# Editing a minibinder against a GNAT family N-acetyltransferase

The surface this binder covers, on a GNAT family N-acetyltransferase from Eubacteriales, combines strand edges, hydrophobic patches on helices, and loops bearing charged residues. All structures and binding outcomes here are computed predictions, not measurements.

Target sequence: MWGIPQEAYQESMEDCLKGNAVPQWYIAVDGESIIGGLGVIENDFHPRKDLAPNVCAVYVDEAFRGRGIAGRLLSFACEDMHTLGIDTLYLLANRTGFYEQYGWEYLCMVTGDGEEEPSRCYMHQYK

Starting binder, 75 residues: RRRLFRFENFKDFDDAAAASDEDAERNAGVELSSISGLGVDSIVVSIENGHLKLVLFDKNGRTLLTWIPQDLPFQ

Folding the sequences together gives this model.
């Protein structure tokens, strides 16, 4: 039995309350509503343990897309990670053209655990 | 096709960078924060009406924020 995405979110978000640099979870809020977010976790379920930590779960509610909010979330996370002493982040994506706009560089292909096709691994280095 | 427990970056996500004063004005009410920086005491993740739901609570059990991502599965 595979783990349920609900439980993984629950556990990681509870862990970010413990005061360690990783994991961290970041949200975008409009009024009293969360409308987007992303996480930074040690490993986003792939065999390249040296490519750590990982940005994961990048999401913006459809009604708020097209405004650059995902890019703002990415920049916010990179800056917060820097204040926590972490200057290199990685992520896996199945698209091109998007993360490059926000200063991420394509690095290599990585096949996630249990996935059939490799994903693109991007790296961001804080200046 | 087996999904191990990976947090996916959504490939259908299409969010171009804001490039104009109009985008900055539309975004003026949108604030960014870390959960660790918000005074969150507990977090509940559940499924409600087929959607993922996250609720963040303060130390007094009061709801701080709620999120129901509309595009996550369970249609």
């Amino acid at each position: 039995m595979w783990g349920i995405p609900q439980e993984a979110y629950q556990e990681s978000m509870e862990d970010c309350l413990k005061g360690n640099a990783v994991p961290q979870w970041y949200i975008a809020v409009d009024g009293e509503s969360i409308i987007g977010g992303l996480g930074v976790i040690e490993n986003d379920f792939h065999p390249r343990k040296d490519l750590a930590p990982n940005v994961c779960a990048v999401y913006v509610d459809e009604a708020f897309r097209g405004r650059g909010i995902a890019g703002r979330l990415l920049s916010f996370a990179c800056e917060d990670m820097h204040t926590l002493g972490i200057d290199t982040l990685y992520l896996l994506a199945n698209r091109t053209g998007f993360y490059e706009q926000y200063g991420w560089e394509y690095l290599c292909m990585v096949t996630g655990d249990g996935e059939e096709e490799p994903s693109r691994c991007y790296m961001h280095q804080y200046k | 096709r087996r999904r191990l427990f990976r947090f996916e970056n959504f490939k259908d996500f299409d969010d171009a960078a804001a490039a104009s004063d109009e985008d900055a004005e539309r975004n003026a009410g949108v604030e960014l924060s870390s959960i660790s920086g918000l005074g969150v005491d507990s977090i509940v993740v559940s499924i409600e009406n087929g959607h993922l739901k996250l609720v963040l609570f303060d130390k007094n059990g009061r709801t701080l924020l709620t999120w129901i991502p509309q595009d996550l599965p369970f249609q």

Each candidate is made from and compared with the parent, the best design so far. Its edits carry forward only if it becomes the parent.

## Leucine 32 to aspartate, isoleucine 35 to leucine

Would this candidate bind more strongly or more weakly?

Neither; it is predicted to be equivalent. In the binder's first strand, Asp32 trades packing against target Ala28 and Arg72 for a salt bridge to that arginine, perhaps an even exchange. Binder Leu35 keeps the backbone hydrogen bond to target Trp25.

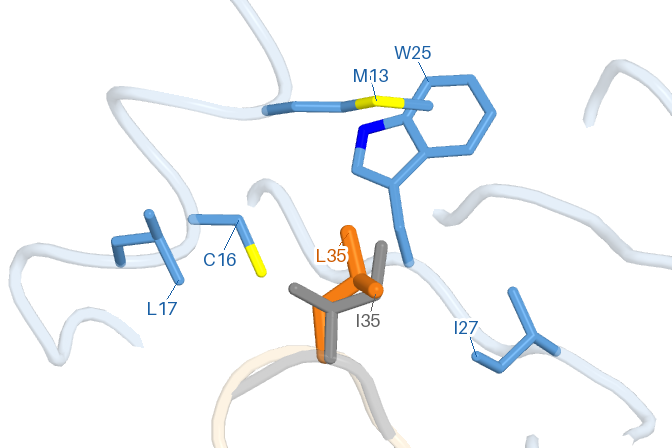
Isoleucine 35 to leucine, with the old side chain gray, the new orange, and target residues including Met13 and Trp25 blue. Here and below, any dashes link polar atoms that lie close in one sampled model; some don't hold up in repeat predictions, and the text doesn't count them.

## Aspartate 14 to glutamate, aspartate 15 to lysine, valine 30 to glutamate, isoleucine 47 to valine

How do these edits affect recognition?

Predicted recognition suffers badly, and no reliable pose emerges. The parent's Asp15 hydrogen-bonds to the backbone of target residues 66–68, and its Val30 rests against target Ile69. Reversing one charge and adding another nearby may disrupt this region, though no edit is isolated.

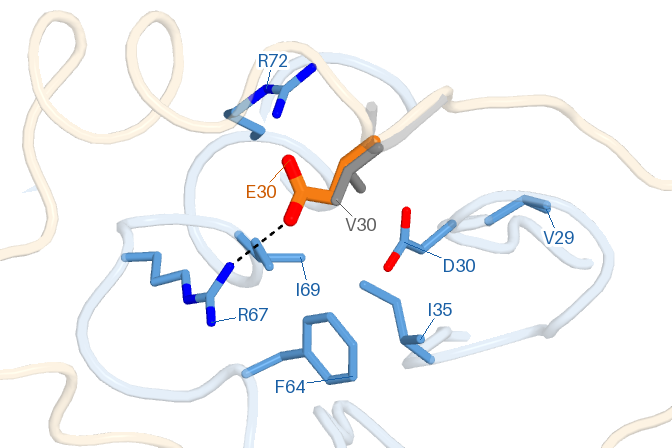
Valine 30 to glutamate, with target Ile69 and Arg72.

## Aspartate 71 to proline, leucine 72 to glutamate

Does this candidate gain or lose affinity?

Neither; modelled affinity is conserved. The binder's tail gives up contacts with target Tyr59 and a salt bridge to target Arg65. Relief from repulsion near target Glu62 may compensate.

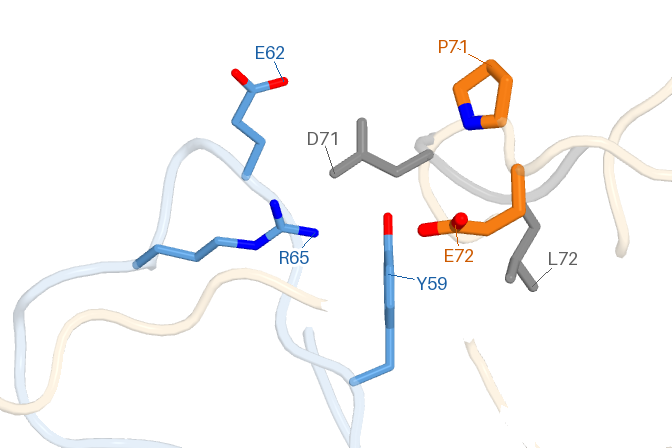
Aspartate 71 to proline and leucine 72 to glutamate, with target Tyr59, Glu62 and Arg65.

## Asparagine 9 to phenylalanine, isoleucine 43 to aspartate

Would these edits mature affinity?

No, they erode predicted affinity. Binder residue 9 loses its hydrogen bond to the backbone of target Ala57. Binder residue 43, formerly against target Met13 and Leu17, now puts a negative charge near target Glu14. Either edit could be costly.

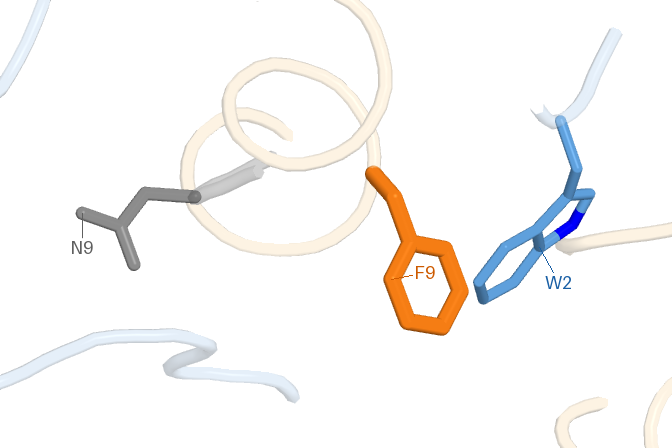
Asparagine 9 to phenylalanine near target Trp2, with the parent overlaid on the new pose.

## Asparagine 9 to tryptophan, isoleucine 35 to tryptophan

Do two loop tryptophans make a stronger or weaker binder?

Weaker, the prediction suggests. Binder Trp9 meets target Tyr59 instead of Cys56 and Ala57, while binder Trp35 gains target Met13 and Leu17 but leaves Ile27. Binder Phe5 also loses packing, so the bulk may unsettle the fit.

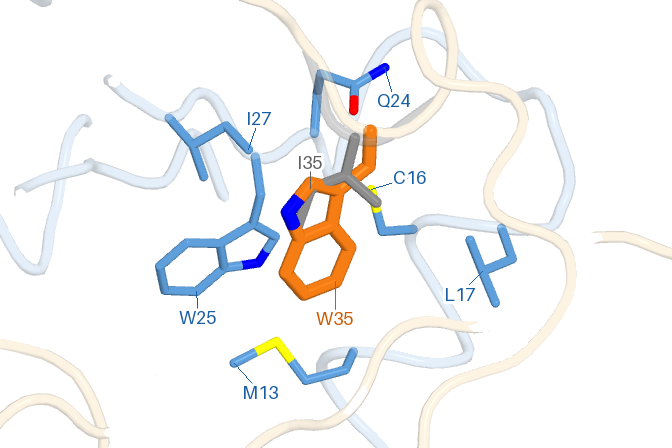
Isoleucine 35 to tryptophan, with target Met13, Leu17 and Trp25.

## Phenylalanine 13 to tyrosine, valine 40 to alanine, valine 44 to isoleucine, aspartate 71 to arginine

What happens to recognition here?

Computed recognition looks essentially the same. Binder Tyr13 adds hydrogen bonds to the backbone of target residues 58–60. These may offset losses at binder Ala40, which scarcely reaches target Leu17, and binder Arg71, which forfeits the salt bridge to target Arg65.

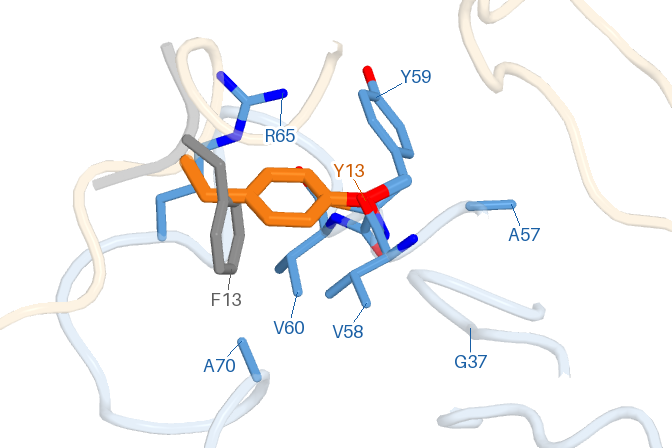
Phenylalanine 13 to tyrosine, with target Val58, Tyr59 and Val60.

## Arginine 3 to lysine, alanine 16 to proline, leucine 32 to asparagine, isoleucine 35 to tryptophan

Is affinity gained or lost?

It is predicted to fall, and the binder cannot be placed reliably. Proline may disturb its first helix, and polar asparagine replaces a leucine that lies against target Leu73 and Phe76. The cause remains uncertain.

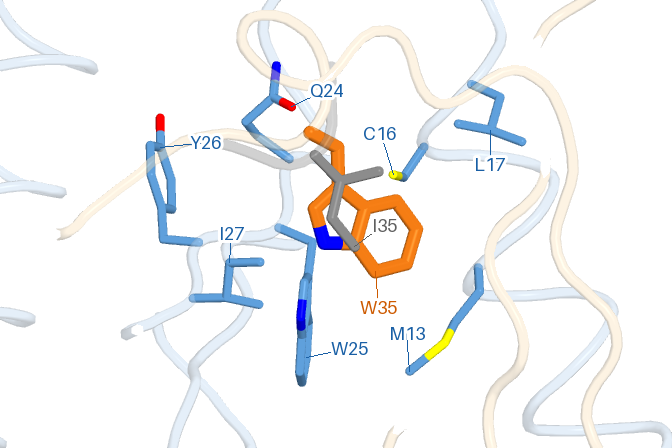
Isoleucine 35 to tryptophan, with target Cys16, Trp25 and Ile27.

## Arginine 3 to serine, leucine 4 to proline

Would this pair count as affinity-maturing?

Yes, predicted affinity improves. Neither original loop residue holds a steady contact. Now binder Ser3 hydrogen-bonds to target Asp44, and binder Pro4 nestles against target Pro5, Ala8 and Phe45. A short polar side chain beside a rigid ring may settle this segment. This candidate becomes the parent.

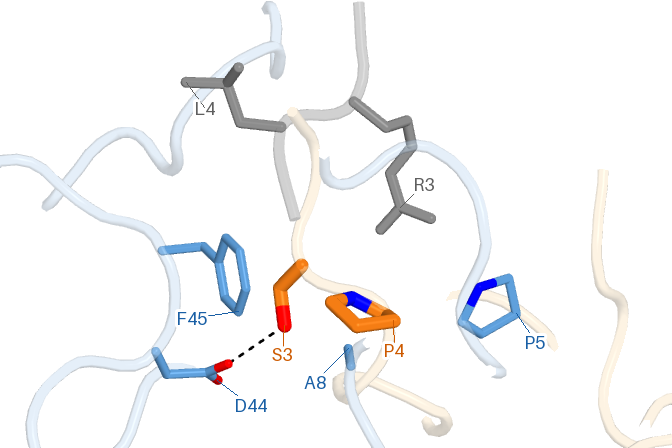
Arginine 3 to serine and leucine 4 to proline near target Asp44 and Phe45, with the old binder overlaid on the new pose.

## Phenylalanine 10 to valine, aspartate 23 to asparagine

Is this candidate stronger or weaker?

Neither; its modelled binding seems equivalent. Binder residue 10 has no lasting contact before or after. Asn23, in the binder's second helix, settles against target Arg67 without evident benefit.

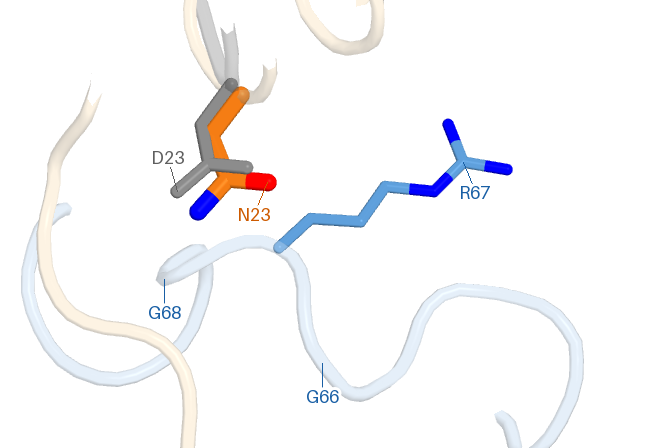
Aspartate 23 to asparagine, with target Gly66, Arg67 and Gly68.

## Glutamate 8 to phenylalanine, alanine 17 to arginine

How does recognition respond?

It suffers greatly in the prediction, and the pose changes. Binder residue 8, previously grazing target Asn94, now lies against target Ile27 and Val29, where the parent's first strand pairs. The aromatic ring may encourage a competing arrangement, although binder Arg17 could contribute without a steady contact.

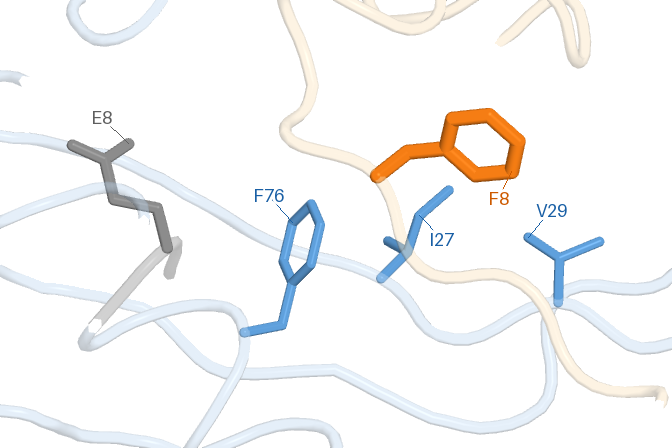
Glutamate 8 to phenylalanine near target Ile27 and Val29, with the parent overlaid on the new pose.

## Leucine 32 to valine, serine 33 to threonine

Do these strand edits raise or lower affinity?

Neither; computed affinity holds. Binder Val32 covers the same target residues as leucine, and binder Thr33 adds packing to its backbone pairing with target Ile27. Such beta-branched residues generally suit strands, but bring no clear advantage here.

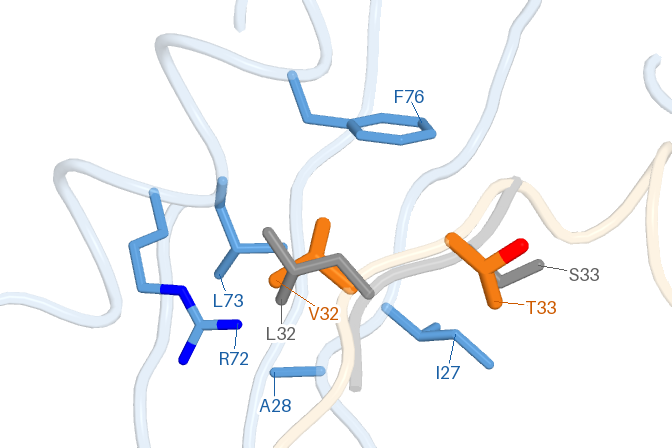
Leucine 32 to valine and serine 33 to threonine, with target Ile27 and Phe76.

## Arginine 6 to leucine, aspartate 15 to glutamate

Does this candidate mature affinity?

No, predicted affinity stays flat. Binder residue 6 loses salt bridges to target Asp44 and Glu115, while binder residue 15 only brushes the target in both parent and candidate. Those bridges may barely repay the cost of shedding water.

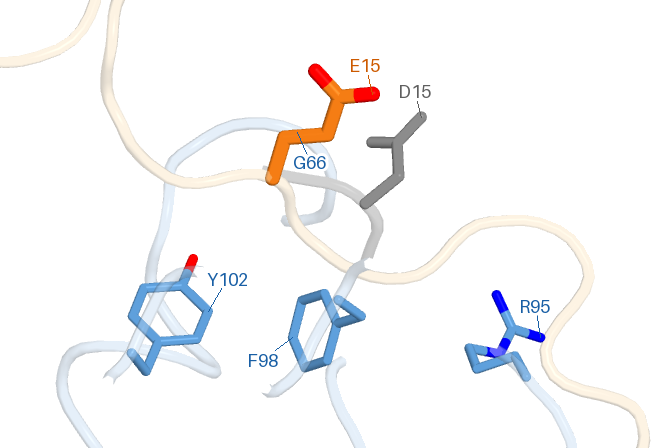
Aspartate 15 to glutamate, with target Gly66, Phe98 and Tyr102.

## Phenylalanine 7 to serine, phenylalanine 13 to glutamate

Would binding be stronger or weaker without these loop aromatics?

Neither, according to the prediction. Binder residue 7 releases target Tyr9, Ala57 and Tyr59, and binder residue 13 releases target Val58, Arg65 and Phe98. The contacts do not explain this tolerance.

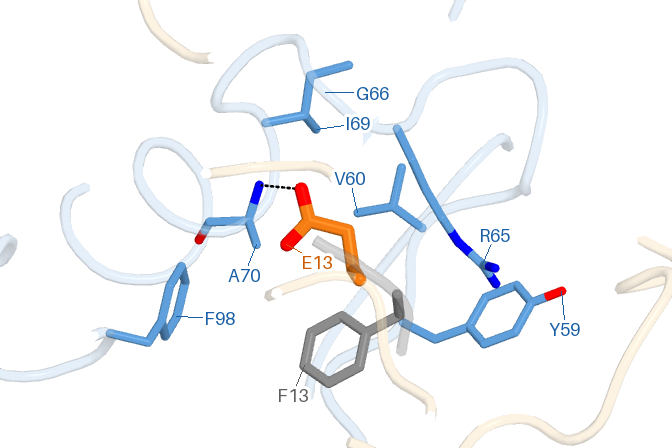
Phenylalanine 13 to glutamate, with target Arg65, Gly66 and Phe98.

## Asparagine 9 to glycine, leucine 32 to valine, serine 33 to threonine, proline 69 to methionine

What do these edits do for recognition?

Predicted recognition improves. Where the parent's Asn9 has no stable contact, Gly9 hydrogen-bonds through its backbone to target Val58, Val60 and Arg65. Lacking a side chain may let it approach closely. Binder Met69 retains target Tyr59 and also reaches Tyr9.

The edits at 32 and 33 are neutral by themselves, pointing toward the other two or the combination. All four carry forward in the new parent.

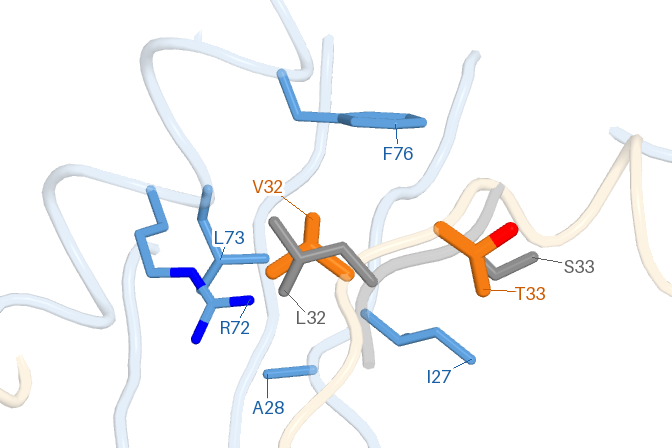
Leucine 32 to valine and serine 33 to threonine, with target Ile27 and Leu73.

## Aspartate 23 to asparagine, leucine 54 to valine

Does this pair gain or lose affinity?

It gains modelled affinity. Binder Asn23 leans on target Arg67, a contact the aspartate lacks, while Val54 in the binder's third strand keeps target Met13. Asn23 makes that same contact in an earlier, neutral candidate, so the gain is not fully explained. This candidate becomes the parent.

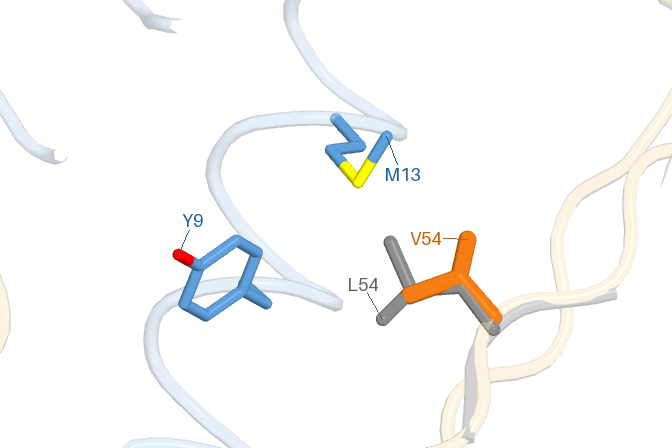
Leucine 54 to valine, with target Tyr9 and Met13.

## Phenylalanine 10 to valine, alanine 17 to serine, valine 30 to isoleucine, glutamine 75 to glutamate

Are these affinity-maturing edits?

No, expected affinity stays level. The parent's Phe10 now sits among target Val58, Ala70, Arg95 and Phe98, and valine keeps all but Ala70. Binder Ile30 adds target Phe64, while binder Ser17 and Glu75 make no persistent contact.

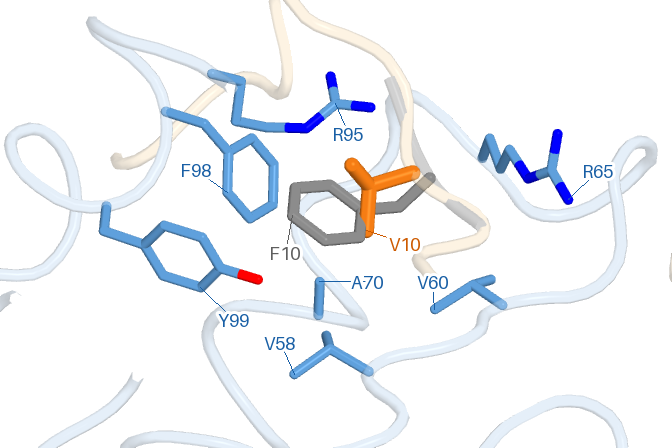
Phenylalanine 10 to valine, with target Val58, Ala70 and Phe98.

## Phenylalanine 10 to valine, valine 44 to leucine

Would this combination be stronger or weaker?

Neither; predicted binding is comparable. Binder Val10 again covers most of the same patch, and binder residue 44 only skims target Gln10 either way, suggesting a peripheral role.

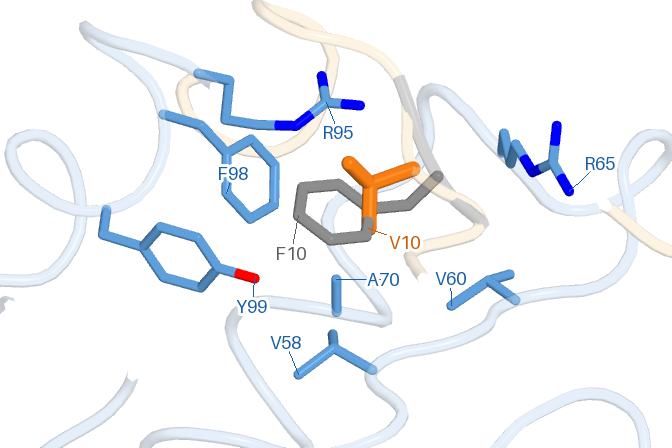
Phenylalanine 10 to valine, with target Val58, Arg95 and Phe98.

## Isoleucine 43 to valine, leucine 65 to isoleucine

How do these strand edits affect recognition?

Modelled recognition suffers. The shorter binder Val43 loses target Leu17 and meets Glu14. Binder Ile65 keeps leucine's partners, but neighbouring binder Thr66 and Trp67 lose hydrogen bonds to target Glu32 and Asp61. Side-chain shape probably matters at one or both sites.

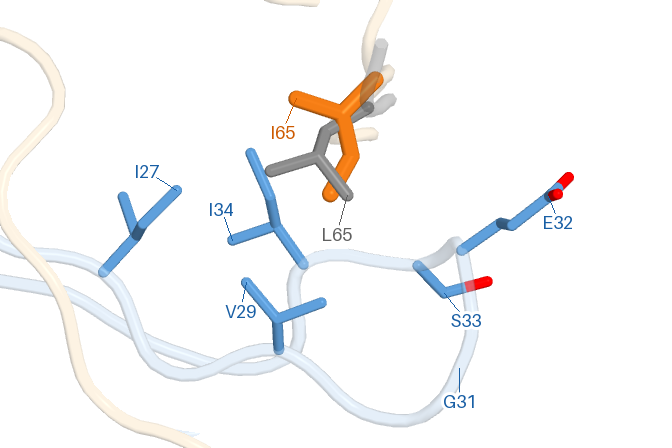
Leucine 65 to isoleucine, with target Val29, Glu32 and Ile34.

## Phenylalanine 10 to valine, phenylalanine 13 to glutamate

Does affinity rise or fall?

Neither; it is predicted to be conserved. Binder Val10 retains target Val58, Arg95 and Phe98. Binder residue 13 has no steady contact in either design, which may explain why a charge is tolerated.

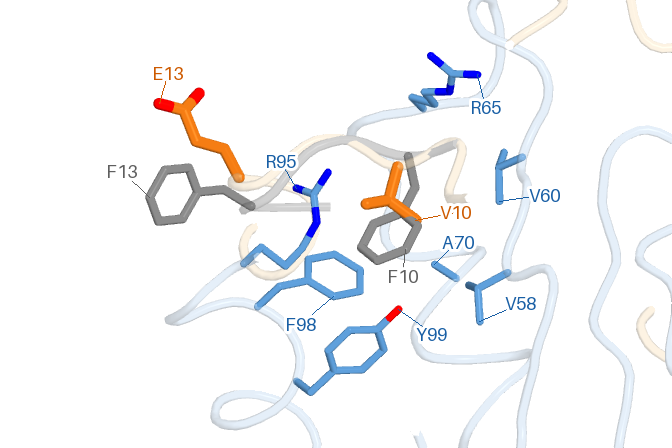
Phenylalanine 10 to valine and phenylalanine 13 to glutamate, with target Val58, Arg95 and Phe98.

## Which design comes out best?

The candidate that adds Asn23 and Val54 to the inherited Ser3, Pro4, Gly9, Val32, Thr33 and Met69 does. It is predicted to bind far better than the start, with a confidently modelled interface.

Final binder: RRSPFRFEGFKDFDDAAAASDENAERNAGVEVTSISGLGVDSIVVSIENGHLKVVLFDKNGRTLLTWIMQDLPFQ

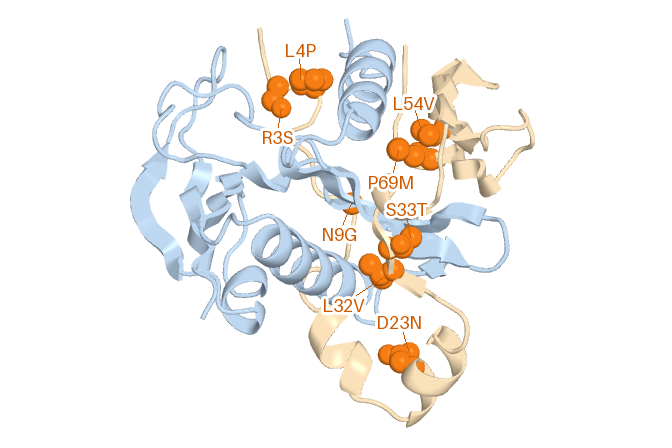
The final complex, with the target pale blue, the binder pale orange, and side chains that differ from the start as orange spheres.

## What does this target want from a binder?

The predictions favor an opening loop that lies close to the target: small, polar Ser3 and rigid Pro4 beside target Asp44 and Phe45, aromatic binder Phe5 against target Tyr9 and Trp25, and binder Gly9 pairing with the target backbone.

They also favor backbone pairing from binder residues 31, 33, 35 and 66, supported by hydrophobic side chains. Binder Val32 covers target Leu73 and Phe76, binder Ile35, Ile43 and Val54 surround target Met13, binder Leu65 meets target Ile34, and binder Met69 spans target Tyr9 and Tyr59. Polar binder Asn23 and Asn27 engage target Arg67. Salt bridges from binder positions 6 and 71 appear dispensable.

The predictions discourage large aromatics at binder positions 8, 9 and 35, a shorter or charged residue at 43, and the combinations containing Lys15 with Glu30, Pro16 with Asn32, or Ile65. Each warning comes from edits made together, so none is established for a single residue.